Target, an RNA binding S1 domain protein from Actinomycetes: MPHQDGAHSAWDLFVAGHEVGDVLIAPVTKAVPVGVFVRLSKTIEGLVHQDSLSGAPDVGDLLRVRIDEIDRTRRRVRLSAS

Starting design, an 85-residue minibinder: EEDEDRNDFRIEYLADYLEDEVRKGDEASVREVAAAMEEFVDESPSPATLRKVYSAVRDIARGNPQYAPILERLAELIKRKLDED

The site comprised a strand surface of the target (K30, V32, F37, E45, L47, H49, R76 and R78) and the adjoining loop residues P33, V34 and R74. Binder helix 1 lay across the strands, with Y13 against target F37 and L47, and salt bridges from R10 to target E45 and from E19 and D20 to target R74. Helix 2 met the target stretch from K30 to V34. All structures and binding effects described here were inferred by computation, not observed experimentally.

With F40->L, in helix 2, predicted affinity increased. The phenylalanine had rested against target K30 and V32. Leucine only grazed them, while binder A36 gained contact with V32, so the smaller side chain may have let the helix settle closer. This design became the incumbent.

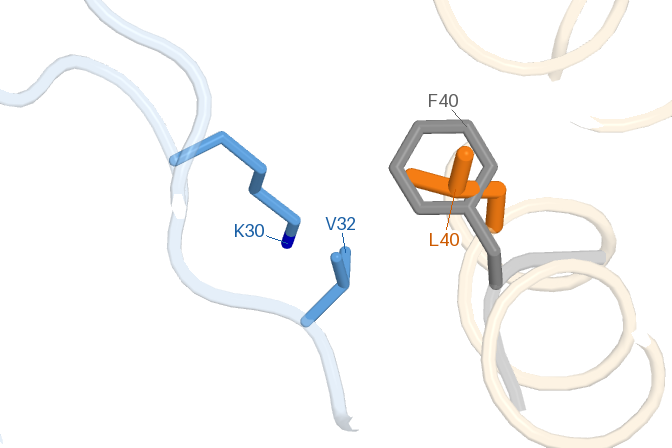
F40->L beside target K30 and V32, with the old side chain in gray, the new one in orange and target residues in blue. In every panel, a dashed line is a polar contact in that particular model; a bond that most other predictions lack is treated as absent in the text.

A36->N was computed to be strongly unfavorable. The alanine had sat against target V32 and P33, and with asparagine no reliable binding mode emerged. A larger, polar group probably did not fit this close nonpolar contact.

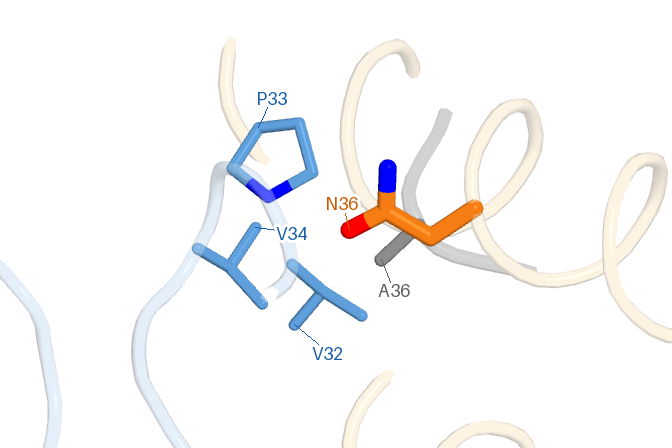
A36->N with target V32, P33 and V34.

For R10->M/Y13->H/L14->A, predicted affinity was far lower, and the binder could not be placed with confidence. All three original helix 1 residues had touched target F37; R10 had also paired with target E45, and Y13 had hydrogen-bonded to the target V77 backbone. The effect could not be assigned to one replacement.

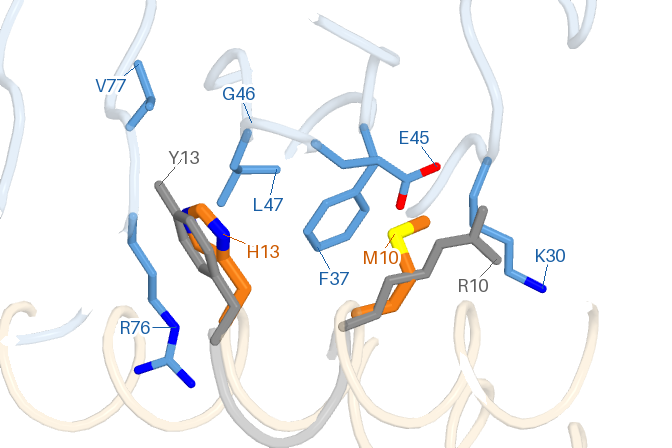
R10->M and Y13->H near target F37, E45, L47 and V77.

The V33->T design was predicted to bind more weakly. This helix 2 valine had lain against target V34, which threonine scarcely reached. Exchanging a methyl for a hydroxyl plausibly weakened a small hydrophobic contact.

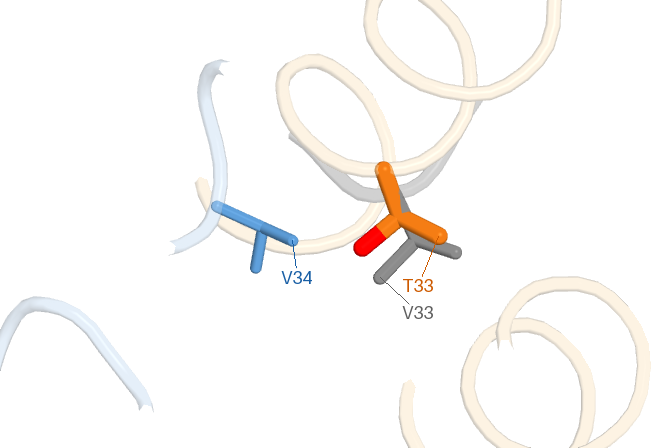
V33->T beside target V34.

The modelled interface deteriorated sharply with F9->N/D16->Y/E19->Y, all in helix 1. N9 gave up the phenylalanine's contacts with target E45 and R76. The tyrosines stayed near the target arginines but could not reproduce the D16 salt bridge to R76 or that of E19 to R74. Lost charge pairing was a plausible contributor.

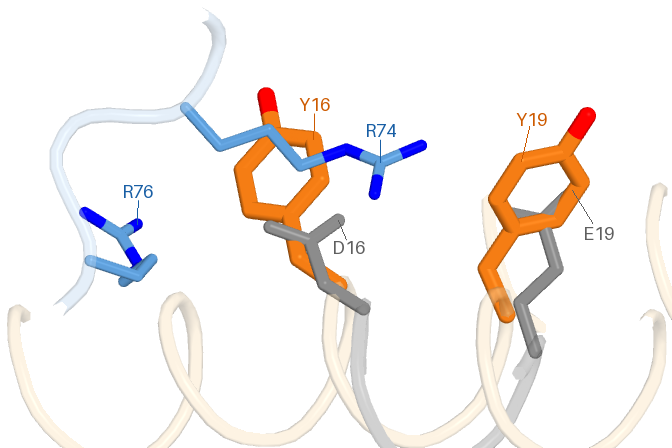
D16->Y and E19->Y with target R74 and R76.

E32->L, in helix 2, raised predicted affinity. Glutamate had only brushed target P33 and V34, whereas leucine nestled against both, as suits a nonpolar loop. Binder A35 also reached P33, although binder Y17 lost its contact with target V34 and its hydrogen bond to target H49 in this model. The replacement was carried forward.

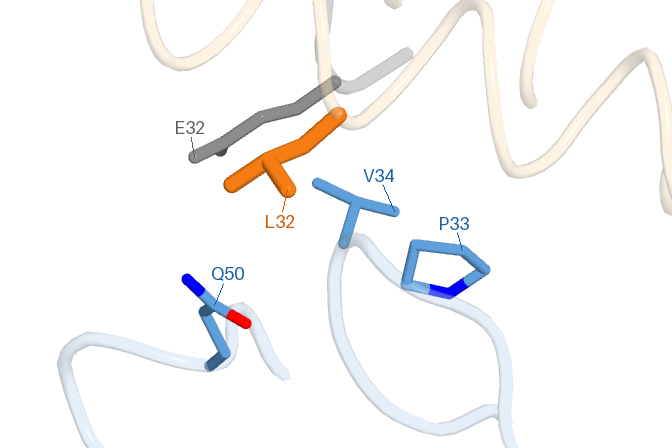
E32->L with target P33, V34 and Q50.

A36->K lowered predicted affinity greatly. Alanine's fit against target V32 and P33 gave way to a complex with no dependable arrangement. Lysine, like asparagine, was both larger and more polar, suggesting a snug site suited to a small nonpolar residue.

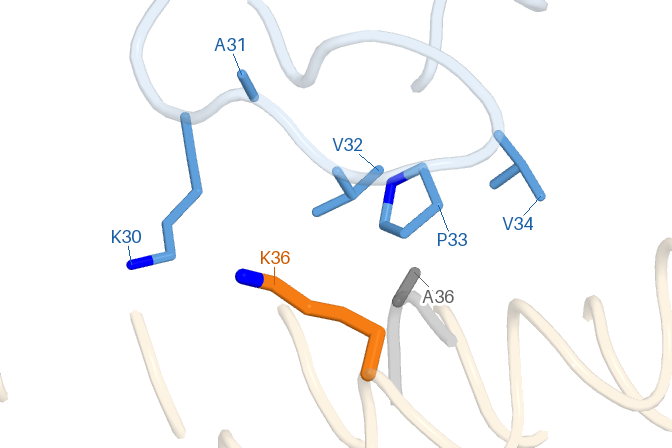
A36->K beside the target segment from K30 to V34.

L14->F was computed to be highly unfavorable. Leucine had touched only target F37, and the ring additionally reached V32, V34 and L47. However, binder V33 and A35 lost their contacts with the target loop. The extra bulk on helix 1 may have pushed helix 2 away, at a cost the new contacts did not repay.

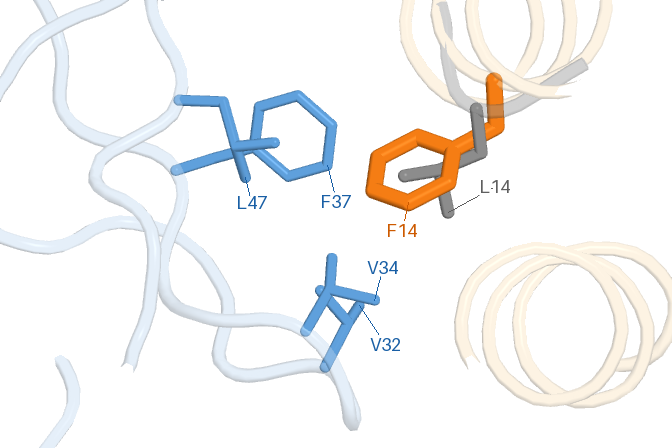
L14->F among target V32, V34, F37 and L47.

The R6->Y/L14->A/E39->F design was predicted to bind much more weakly. Y6 removed a like-charge approach to target R39 and kept the hydrogen bond to the target K42 backbone, while F39 extended its reach from target P33 to K30 and V32. But A14 no longer met target F37, and binder L32 left target P33. These losses may have outweighed the peripheral gains, though no replacement was isolated.

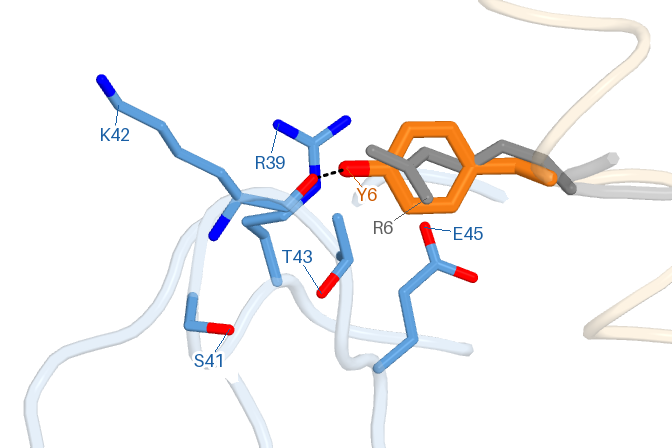
R6->Y near target R39, K42, T43 and E45.

The modelled interface improved with Y13->F. The helix 1 ring still lay against target F37, L47 and R76, and now touched V77 without hydrogen-bonding to its backbone. The hydroxyl was thus dispensable, perhaps because that bond did not compensate for burying a polar group. This design became the incumbent.

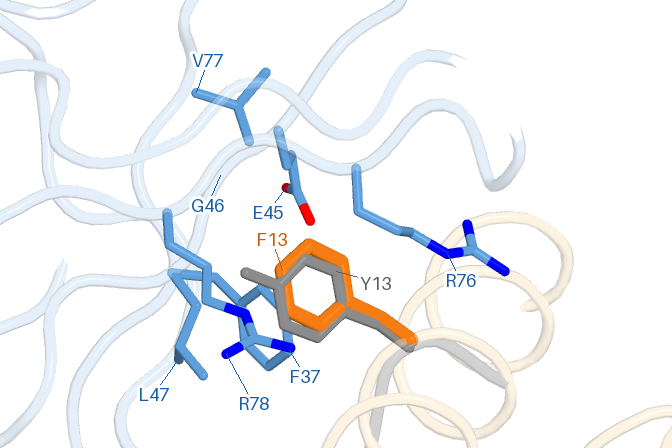
Y13->F with target F37, L47, R76 and V77.

The reversion L32->E produced a large decrease in predicted affinity. Leucine had by then engaged target P33, V34 and Q50, whereas glutamate merely skimmed the first two. This reinforced the case for a hydrophobic side chain there.

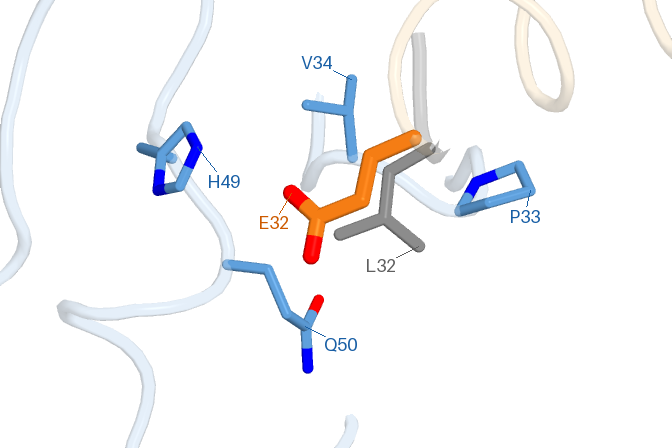
L32->E with target P33, V34, H49 and Q50.

Predicted affinity was also much lower for Y17->N/L32->F/E43->R. Y17 had covered target L47, H49 and R78, and was again hydrogen-bonded to H49 in the incumbent; asparagine offered only a hydrogen bond to R78. R43 turned a salt bridge with target K30 into a meeting of like charges. F32 kept leucine's partners, making the other two replacements the likelier causes.

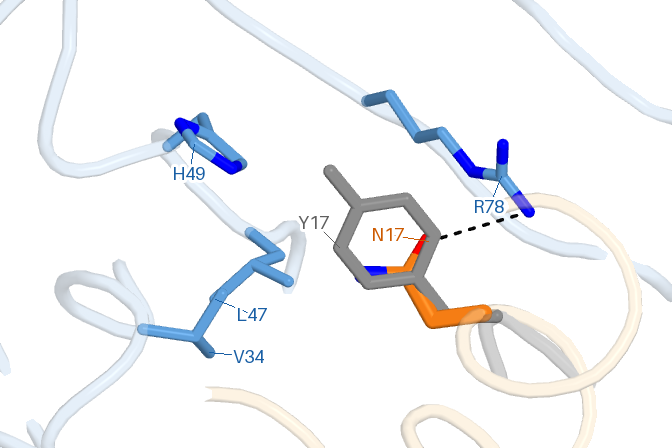
Y17->N with target V34, L47, H49 and R78.

E1->S/V33->T/R58->N was computed to be favorable, and all three replacements were retained. S1 dropped a marginal contact with target K42, T33 again loosened the contact with target V34, and position 58, in helix 3, made no lasting target contact before or after. Binder S29 gained a hydrogen bond to target H49. The contacts did not clearly explain the gain, particularly as V33->T alone had been unfavorable in an earlier incumbent.

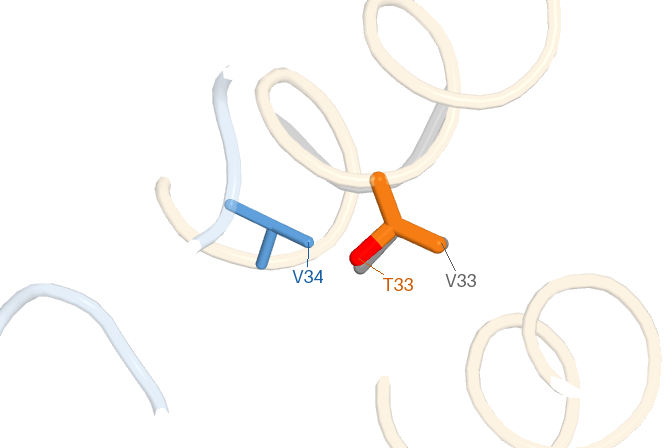
V33->T, from the triple replacement, beside target V34.

With E19->M/S29->Y/L40->A, the modelled interface deteriorated markedly. M19 forfeited the salt bridge to target R74, and A40 lost a faint contact with target K30. Y29 exchanged serine's hydrogen bond to target H49 for one to D51, while still touching H49. Binder L32 lost target V34 and Q50, and binder A35 lost P33, suggesting that helix 2 had shifted.

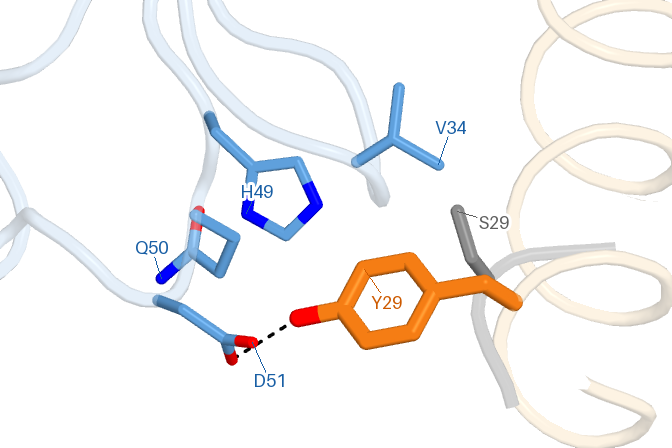
S29->Y with target V34, H49, Q50 and D51.

E43->V left predicted affinity essentially unchanged. The helix 2 salt bridge to target K30 disappeared with nothing in its place, so this pair probably contributed little, as is common for solvent-exposed charges. The incumbent was kept.

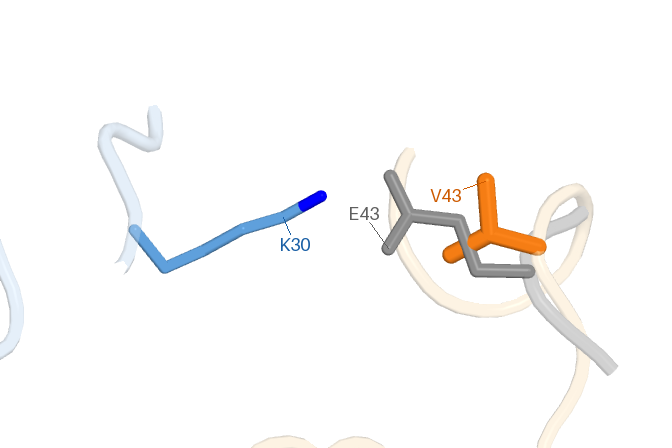
E43->V near target K30.

F9->R was computed to be roughly neutral and was not adopted. The ring had leaned on target E45, while arginine made only glancing contact with target T43 and R76. An aromatic residue appeared unnecessary at this edge of helix 1.

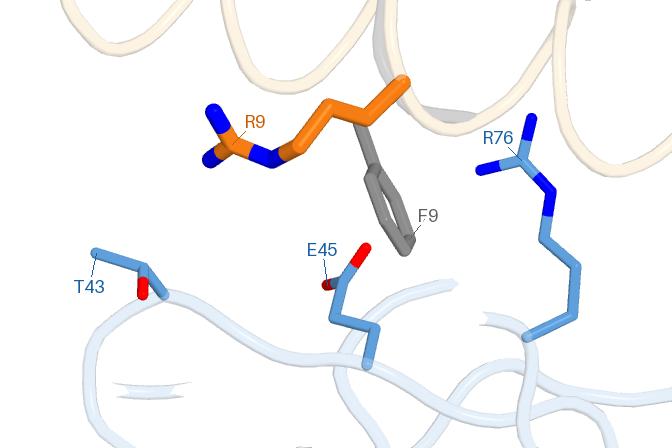
F9->R with target T43, E45 and R76.

Predicted affinity fell steeply with D16->Q/L32->T/T33->M. Neutral Q16 lost the salt bridge to target R76, and binder D20 lost its bridge to target R74. The shorter T32 still touched target P33 and V34 but not Q50. M33 made fuller contact with target V34, apparently too little to offset these losses.

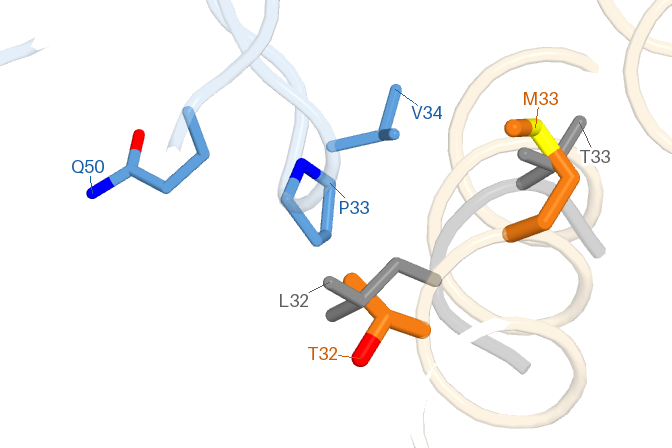
L32->T and T33->M with target P33, V34 and Q50.

For A35->L, predicted affinity was about the same. Both side chains touched only target P33, so the added bulk presumably pointed away from the interface, in contrast to the seemingly tight neighboring position 36. Alanine was kept.

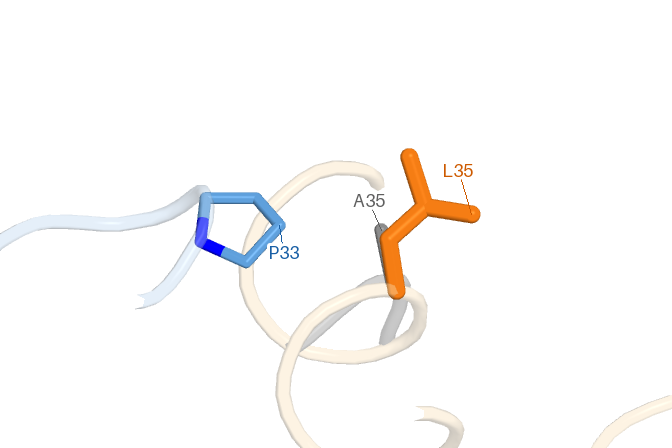
A35->L beside target P33.

E12->G made no appreciable difference to the modelled interface. Glutamate and glycine alike were barely within reach of target R76, suggesting that this helix 1 acid added little. The incumbent again stood.

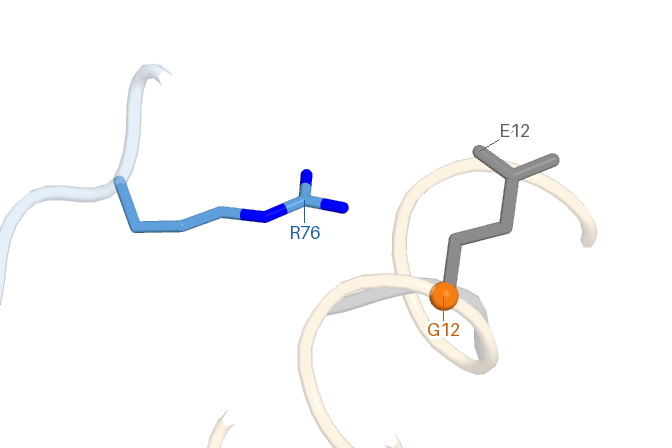
E12->G near target R76.

The best design overall carried E1->S/Y13->F/E32->L/V33->T/F40->L/R58->N. It had a confidently modelled interface and was predicted to bind far more tightly than the starting design.

Final design: SEDEDRNDFRIEFLADYLEDEVRKGDEASVRLTAAAMEELVDESPSPATLRKVYSAVNDIARGNPQYAPILERLAELIKRKLDED

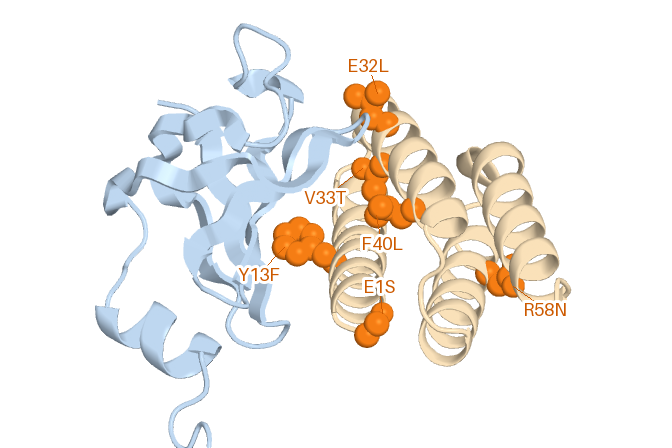
The final complex, with the target in pale blue, the binder in pale orange and side chains differing from the start as orange spheres.

Overall, the predictions favored closely fitted hydrophobic side chains at the center of the site. On binder helix 1, phenylalanine was preferred to tyrosine at position 13, against target F37 and L47, and leucine to phenylalanine at 14. On helix 2, the target surface from V32 to V34 favored leucine over glutamate at binder position 32 and a small alanine at 36, with leucine preferred to phenylalanine at 40.

The best design also kept binder R10 paired with target E45, Y17 over target L47 and H49, and the acids D16, E19 and D20 facing target R74 and R76. Support for these was less direct, since R10, D16, Y17 and E19 were replaced only in combinations and D20 not at all. Binder positions 9, 12, 35 and 43 tolerated the single replacements tried. The predictions argued against larger polar residues at binder position 36, extra bulk at 14, an acid at 32 and, more tentatively, removal of the acids facing the target arginines.